The target is 2-iminobutanoate/2-iminopropanoate deaminase from Teleostei.

Target sequence: MFDQGLVLQFSELTERTKVKSFSVGQRGPSIAGNRVRSTSSWLIMASIRRQIIYTPKAPVRQGIYSQAVIVDRTMYISGQLGMDVASGKLVDGGVQAQAKQALINIGEILKAAGCDYSNVVKTTVLLADINDFNNVNEVYKTFFSSKFPARAAYQVAALPRGGLVEIEAIAVLGPLSDS

Starting nanobody, numbered sequentially along the chain: QVQLQESGGGLVQPGGSLRLSCAASGFTFSDYNMYWVRQAPEKGLEWVSTIFPDGSRTYYKDSVKGRFTVSRDNAKNTLYLQMNSLKPEDAAQYYCAKPASKSDYYPFSPYGLAYRGQGTQVTVSS

Modelled complex:
């Protein structure tokens, strides 16, 4: 029997082929004159840039949400289940296999934005059962090193697709230095 | 030397039950996740079940959930699979499997299943 919406969402995903970038205005910062590209007036407060990130190498339900959204230098990454992109199904093996695949999917989204796990500053780990927390941590620590993101973790009533774990992340683009 | 020996397979009618056993030796059994996997002639190797080292967590392929129960007895170094309400599609060679290391999380990862036994045949016929 057909699973709820998966096939439809998967086929819609495969129609999206590129990362869209969005720039505001025709101008850089200018207080006076025309050193910027356009007519313009001083419009540096006119709008805030939003960039939608897409990659065919990570899951998404097209028409409902973006894999990630960048505003300024902050990247908001959608919650990732342990879904294999090619099959459209949760990976076999249990919670640790699903956690690994969820973090791999996050990594593909990071790569599409030109960054990696070292740019992640916040994660949220959603669990179908809190008793899986320590076992998920064993996987999690193989993706993040000594400069770990801030984290929340908690049990939810249910996850989409019957998932055992879902991980979302916030990343900050550009080189980070530590004090 | 890691050794895994499955037993308890056989011929059953649809709706019947079997209990598989896997005797383990040559490693500290209680330190490892253990897996049941199966292979039908035309389907390749398929994950069935995972159990954590202390038995506290178990996971199942959706098609067997509610019908199969994995368990372990760490004092006897033995892994079990209770199979109830057997269906023709459950017919396969069943293997227990040990991962290569304690940090291997997927029975078919790029590092593979390091060890499995010779298997035990489950046949379901009308």
């Amino acid at each position: 029997m057909f699973d709820q919406g998966l096939v439809l969402q998967f086929s819609e995903l495969t129609e999206r082929t590129k990362v869209k970038s969005f720039s505001v205005g025709q101008r850089g910062p200018s207080i006076a004159g025309n050193r910027v590209r356009s007519t313009s007036s001083w419009l540096i407060m006119a709008s805030i840039r939003r960039q939608i990130i897409y990659t065919p190498k990570a899951p998404v339900r097209q028409g409902i949400y973006s894999q990630a959204v960048i505003v300024d230098r902050t990247m908001y990454i959608s919650g990732q289940l342990g879904m294999d992109v090619a099959s459209g199904k949760l990976v076999d093996g249990g919670v640790q296999a699903q956690a690994k695949q969820a973090l791999i999917n996050i990594g593909e989204i990071l790569k599409a934005a030109g960054c990696d796990y070292s740019n992640v500053v916040k994660t949220t780990v959603l669990l179908a059962d809190i008793n899986d927390f320590n076992n998920v941590n064993e996987v999690y620590k193989t993706f993040f090193s000594s400069k770990f993101p801030a984290r929340a973790a908690y049990q939810v009533a249910a996850l989409p697709r019957g998932g055992l774990v879902e991980i979302e992340a916030i990343a900050v683009l550009g080189p980070l230095s530590d004090s | 030397q890691v050794q895994l020996q499955e037993s308890g397979g056989g011929l059953v009618q649809p709706g019947g039950s079997l209990r598989l056993s896997c005797a383990a030796s040559g490693f500290t059994f209680s330190d490892y996740n253990m897996y049941w996997v199966r292979q039908a002639p035309e389907k390749g190797l398929e994950w069935v079940s995972t159990i954590f080292p202390d038995g506290s967590r178990t996971y199942y392929k959706d098609s067997v959930k509610g019908r199969f129960t994995v368990s372990r007895d760490n004092a006897k170094n033995t892994l079990y699979l209770q199979m109830n309400s057997l269906k023709p599609e459950d017919a396969a060679q069943y293997y227990c499997a040990k991962p290569a290391s304690k940090s291997d999380y997927y029975p078919f990862s790029p590092y593979g299943l390091a060890y499995r036994g010779q298997g035990t045949q489950v046949t379901v016929s009308s």

All structures, and each change's effect on binding, are computed rather than measured.

## Trial 1: Arg57 to His

Binder Arg57, in CDR2, forms salt bridges with target Asp129 and Asp132 and rests against Asn131. Changing it to His scores below the starting design. The variant has no reliable predicted placement on the target, probably because His is too short, and too seldom charged, to bridge the aspartates.

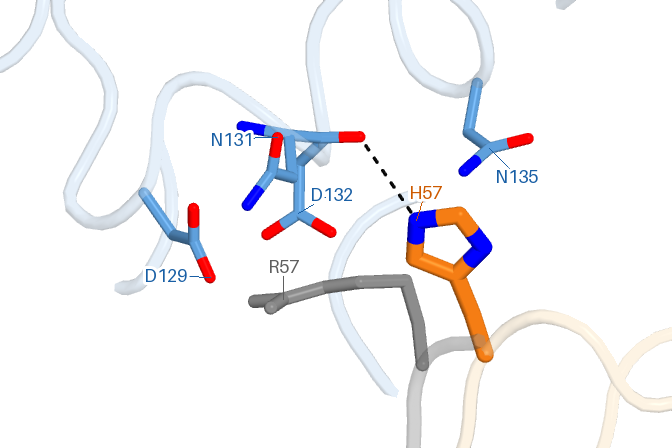
Binder Arg57 (gray) to His (orange), with target Asp129, Asn131, Asp132 and Asn135 in blue. Only one of the repeated predictions is pictured each time, with dashes for its possible hydrogen bonds; some don't hold up in repeat predictions, and the text doesn't count them.

## Trial 2: Thr50 to Tyr

Binder Thr50, also in CDR2, hydrogen-bonds to the backbone of target Gly93. Tyr here is disfavored by the calculation, and the binding mode becomes uncertain. A large ring likely cannot fit where the short Thr meets the target's main chain.

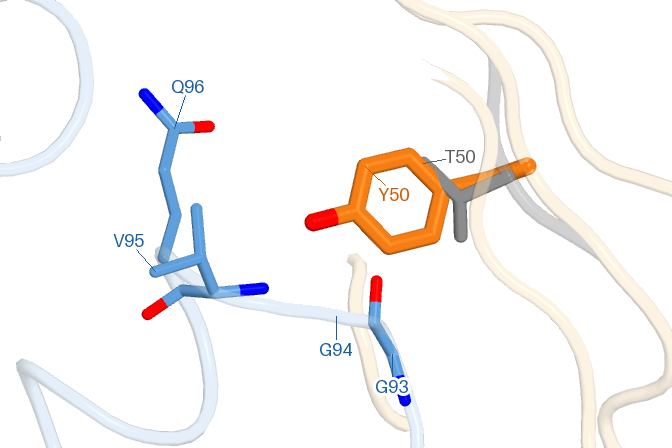
Binder Thr50 to Tyr, overlaid on the earlier pose, with target Gly93, Gly94, Val95 and Gln96.

## Trial 3: Tyr106 to Pro

In CDR3, binder Tyr106 lies against target Asp92 and Ala97. Pro in its place is predicted to be harmful. No dependable complex emerges; the change removes the aromatic surface and may also distort the loop.

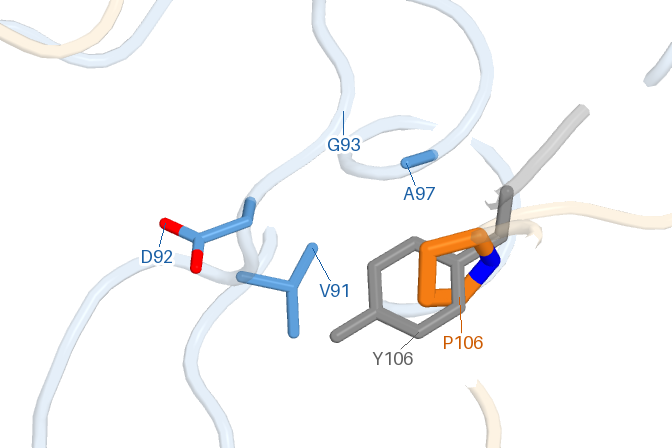
Binder Tyr106 to Pro, with target Val91, Asp92, Gly93 and Ala97.

## Trial 4: Tyr59 to Thr

Binder Tyr59, in CDR2, contacts target Gly94, Val95, Asp132 and Leu164 and hydrogen-bonds to Asp132. The change to Thr brings a predicted loss and leaves the docking unresolved. Thr keeps a hydroxyl but probably lacks the reach to cover this patch or meet the aspartate.

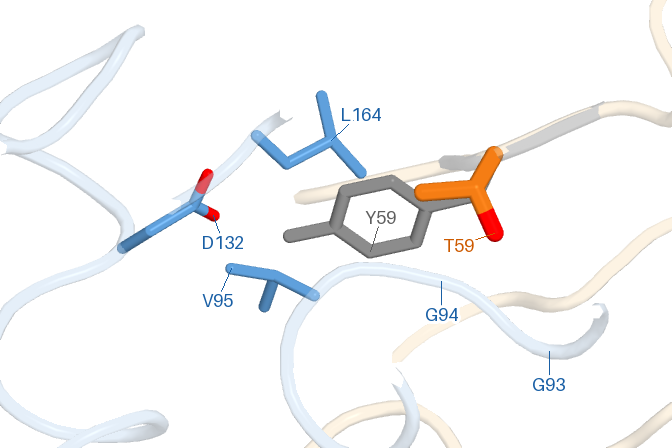
Binder Tyr59 to Thr, overlaid on the earlier pose, with target Gly94, Val95, Asp132 and Leu164.

## Trial 5: Arg57 to Gln

Gln replaces binder Arg57, the partner of target Asp129 and Asp132. Predicted affinity decreases, so the starting design remains the running best. The variant's contacts cannot be assigned with confidence. Together with His, this result suggests that the acidic pair needs a long, positive side chain rather than polarity alone.

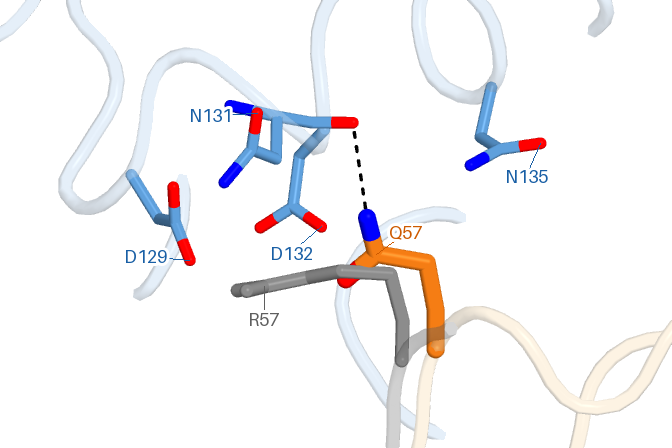
Binder Arg57 to Gln, with target Asp129, Asn131, Asp132 and Asn135.

## Trial 6: Phe108 to Leu

Binder Phe108, in CDR3, has no consistent contact with the target. Changing it to Leu gives a large predicted gain, and the variant becomes the running best.

Leu108 makes no regular contact either, but binder Tyr105 now reaches target Ala97, and binder Tyr106 hydrogen-bonds to target Gln101. The effect appears indirect: a smaller side chain that is still hydrophobic may let CDR3 settle against the target helix.

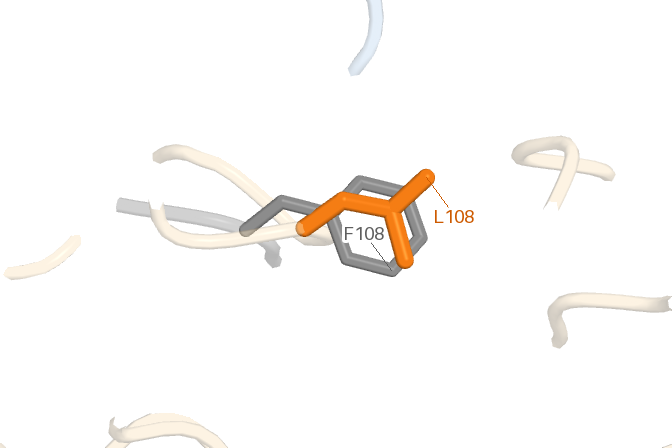
Binder Phe108 to Leu, with no target residue near enough to draw.

## Trial 7: Phe52 to Tyr

Binder Phe52, in CDR2, sits against target Gln96 and Asn135. With Tyr there, the design scores below the running best. Tyr keeps those contacts and adds a hydrogen bond to the backbone of target Gln96, so the contacts do not explain the loss. Accommodating the hydroxyl may cost more than the bond returns.

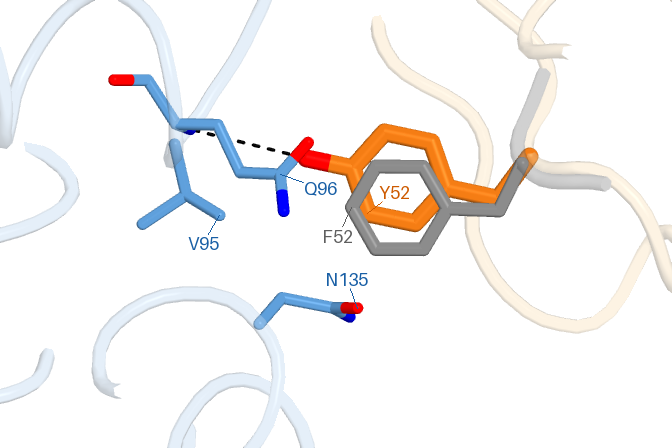
Binder Phe52 to Tyr, with target Val95, Gln96 and Asn135.

## Trial 8: Tyr105 to Arg

Binder Tyr105, in CDR3, spans the helical target residues Gln96, Ala97, Lys100 and Val139. Arg is strongly disfavored by the calculation, which finds no convincing bound arrangement. Losing the ring's packing surface and bringing a positive charge near target Lys100 could both contribute.

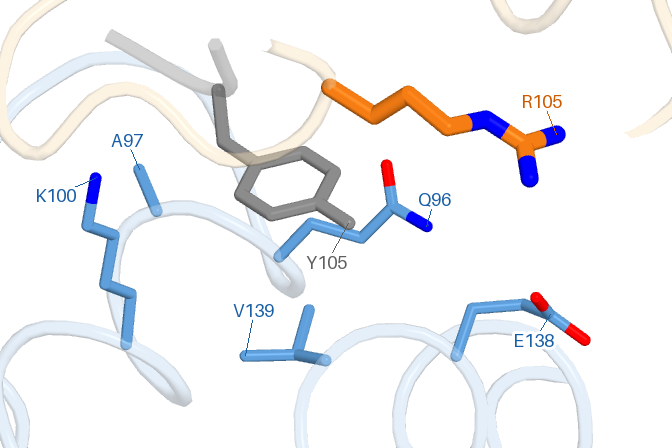
Binder Tyr105 to Arg, overlaid on the earlier pose, with target Gln96, Ala97, Lys100 and Val139.

## Trial 9: Tyr59 to Met

Met replaces binder Tyr59, which covers target Gly94, Val95 and Leu164 and hydrogen-bonds to Asp132. Predicted affinity decreases sharply, and the binder's position becomes doubtful. Met is hydrophobic but offers neither a rigid ring nor a hydrogen-bond donor, so nonpolar bulk alone seems insufficient.

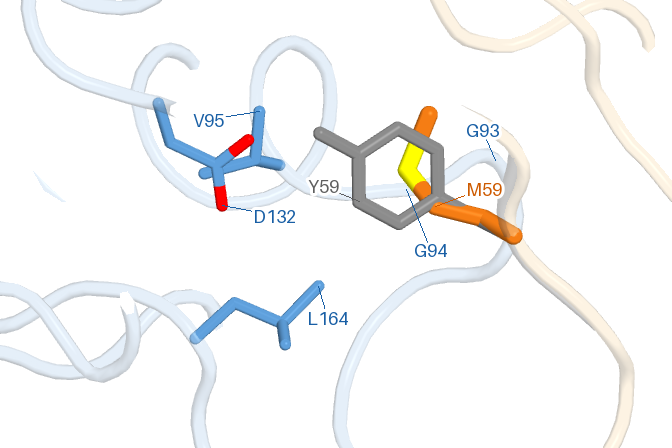
Binder Tyr59 to Met, overlaid on the earlier pose, with target Gly94, Val95, Asp132 and Leu164.

## Trial 10: Pro107 to Ala

Binder Pro107, in CDR3, rests on target Gly93. The Ala variant scores far below the running best and yields no trustworthy interface. Pro probably both fits against the glycine and holds the loop in shape for its aromatic neighbors.

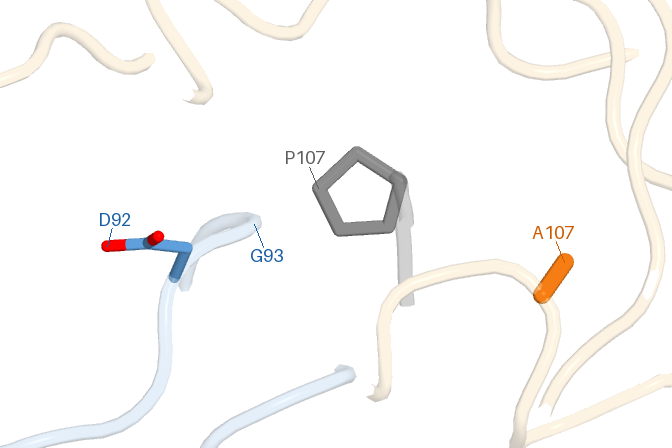
Binder Pro107 to Ala, overlaid on the earlier pose, with target Asp92 and Gly93.

## Trial 11: Tyr106 to Phe

In the running best, binder Tyr106 touches target Val91, Ala97 and Lys100 and hydrogen-bonds to Gln101. Phe is predicted to be helpful and is carried forward alongside Leu108.

The ring stays against target Ala97 and Lys100 without the hydrogen bond, while binder Tyr59 regains packing against target Asp132. This site may value the ring's nonpolar surface more than a hydroxyl that must shed water to make its bond.

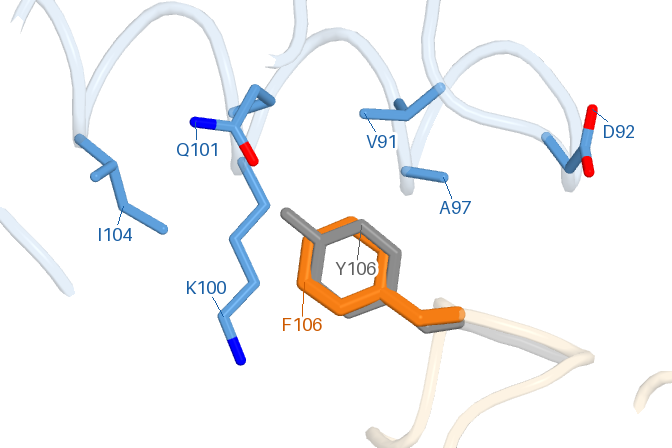
Binder Tyr106 to Phe, with target Val91, Ala97, Lys100 and Gln101.

## Trial 12: Asn33 to Leu

Binder Asn33, in CDR1, only grazes target Gln96 in the running best, though it hydrogen-bonds to it in the starting design. Leu causes a large predicted loss, with no well-defined complex. A bulkier, nonpolar group may crowd the glutamine while denying it a polar partner.

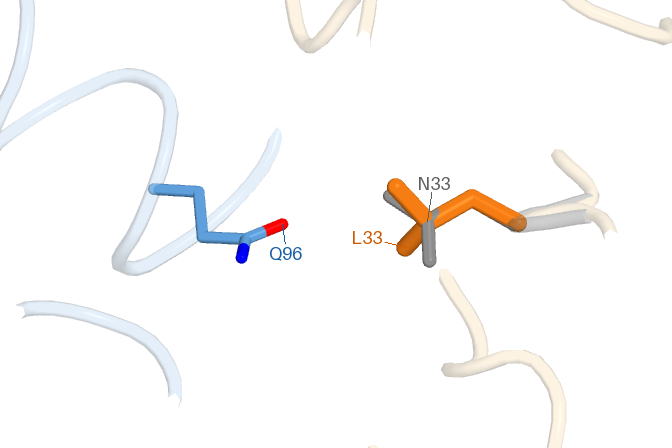
Binder Asn33 to Leu, overlaid on the earlier pose, with target Gln96.

## Trial 13: Phe52 to Asn

Asn replaces binder Phe52, whose ring contacts target Gln96 and Asn135. Predicted affinity increases, and Asn52 joins Phe106 and Leu108 in the running best.

Asn52 only brushes target Asn135, and binder Arg57 loses packing against target Asp129, so the contacts do not account for the gain. A small amide may suit these polar surroundings better than a ring.

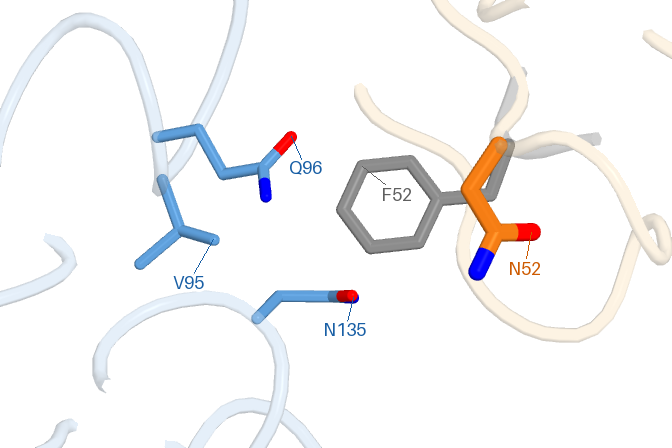
Binder Phe52 to Asn, with target Val95, Gln96 and Asn135.

## Trial 14: Tyr59 to Phe

Binder Tyr59 lies across target Gly94, Val95, Asp132 and Leu164, with its hydroxyl bonded to Asp132. Phe, which removes only that hydroxyl, is predicted to be very harmful. The binder can no longer be placed reliably. With Thr and Met also disfavored, the likely requirement is a hydroxyl held at the distance the Tyr ring provides.

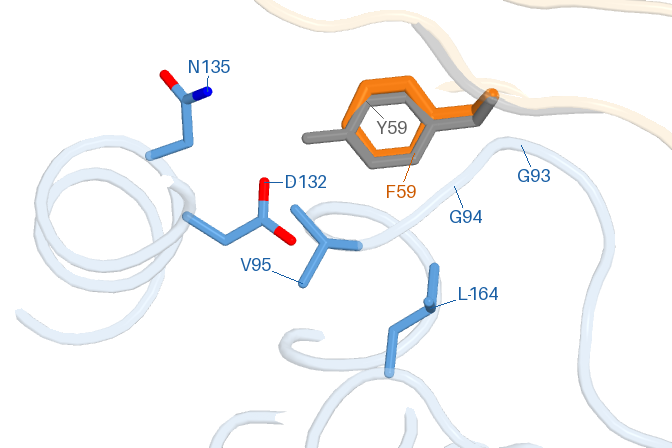
Binder Tyr59 to Phe, overlaid on the earlier pose, with target Gly94, Val95, Asp132 and Leu164.

## Trial 15: Leu108 to Asp

Binder Leu108 now makes marginal contact with target Asp92. The calculation heavily disfavors Asp here and settles on no clear binding mode. The new carboxylate may repel target Asp92, or the loss of a hydrophobic side chain may unsettle CDR3.

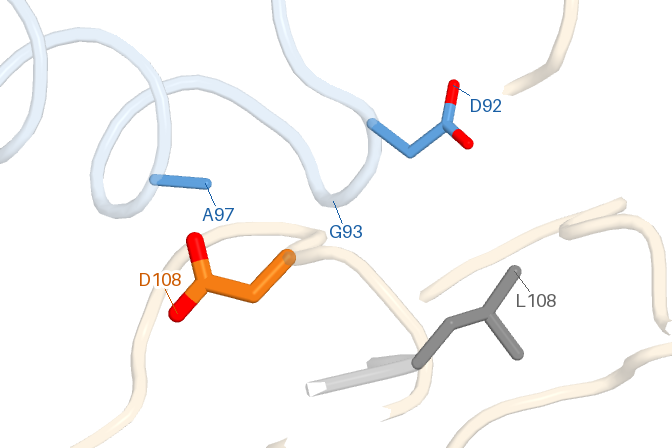
Binder Leu108 to Asp, overlaid on the earlier pose, with target Asp92, Gly93 and Ala97.

## Trial 16: Asn52 to Thr

Binder Asn52 lightly touches target Asn135. Changing it to Thr scores far below the running best. Thr makes the same faint contact, which leaves the difference unexplained. Its branching near the backbone, or the missing amide, may alter the shape of CDR2.

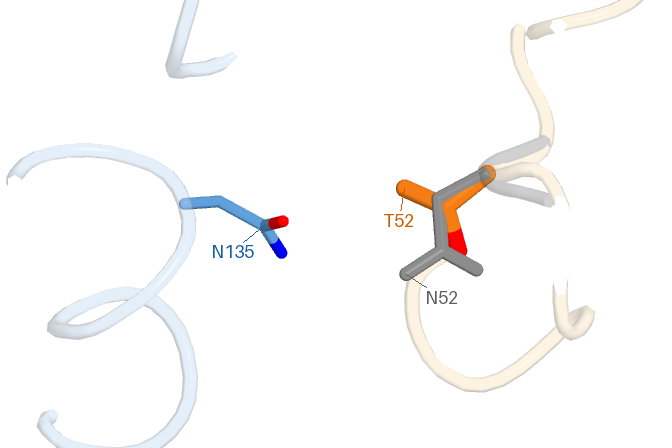
Binder Asn52 to Thr, with target Asn135.

## Trial 17: Phe106 to Asp

Binder Phe106 nestles against target Val91, Ala97 and Lys100. Asp brings a steep predicted loss, and the modelled interface is too uncertain to read. Despite the nearby lysine, this patch seems to need nonpolar cover that a short, charged side chain cannot supply.

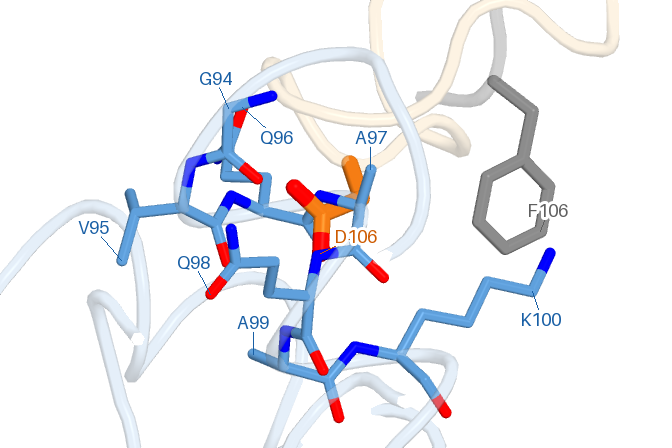
Binder Phe106 to Asp, overlaid on the earlier pose, with target Gly94 through Lys100.

## The best design and what the target favors

The overall best carries binder changes Phe52 to Asn, Tyr106 to Phe and Phe108 to Leu. It scores far above the starting design, and its interface is predicted with confidence.

Final sequence: QVQLQESGGGLVQPGGSLRLSCAASGFTFSDYNMYWVRQAPEKGLEWVSTINPDGSRTYYKDSVKGRFTVSRDNAKNTLYLQMNSLKPEDAAQYYCAKPASKSDYFPLSPYGLAYRGQGTQVTVSS

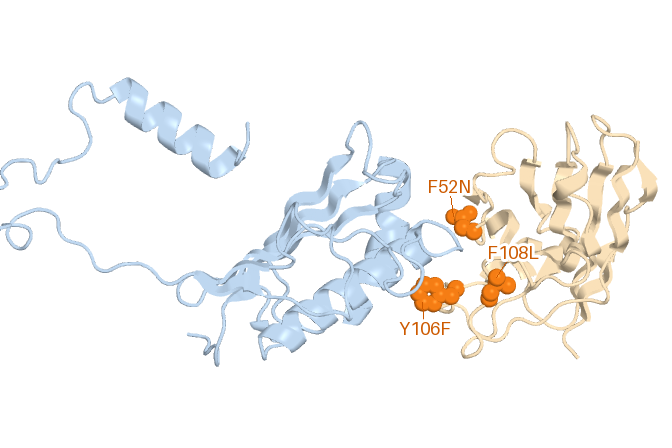
The final complex, with the target pale blue, the binder pale orange and side chains that differ from the start as orange spheres.

In CDR2, the predictions favor specific polar partners: a long, positive Arg57 for target Asp129 and Asp132, Tyr59 with its ring over target Gly94, Val95 and Leu164 and its hydroxyl on Asp132, and a small Thr50 at the backbone of target Gly93. In CDR1, they favor a polar Asn33 facing target Gln96. Binder framework residue Trp47 also lies against target Asp92 and Gly93, but no trial tests it.

In CDR3, they favor rings: Tyr105 across target Gln96, Ala97, Lys100 and Val139, Phe106 on target Val91, Ala97 and Lys100, and Pro107 against target Asp92 and Gly93. Binder positions with little direct contact matter too, with Leu preferred to Phe or Asp at 108, and Asn to Phe, Tyr or Thr at 52.

For predicted affinity, the binder changes to avoid are charges in place of the hydrophobic CDR3 side chains, Pro at 106, loss of Pro107, bulk at 50, a nonpolar residue at 33, shorter neutral residues at 57 and removal of the Tyr59 hydroxyl.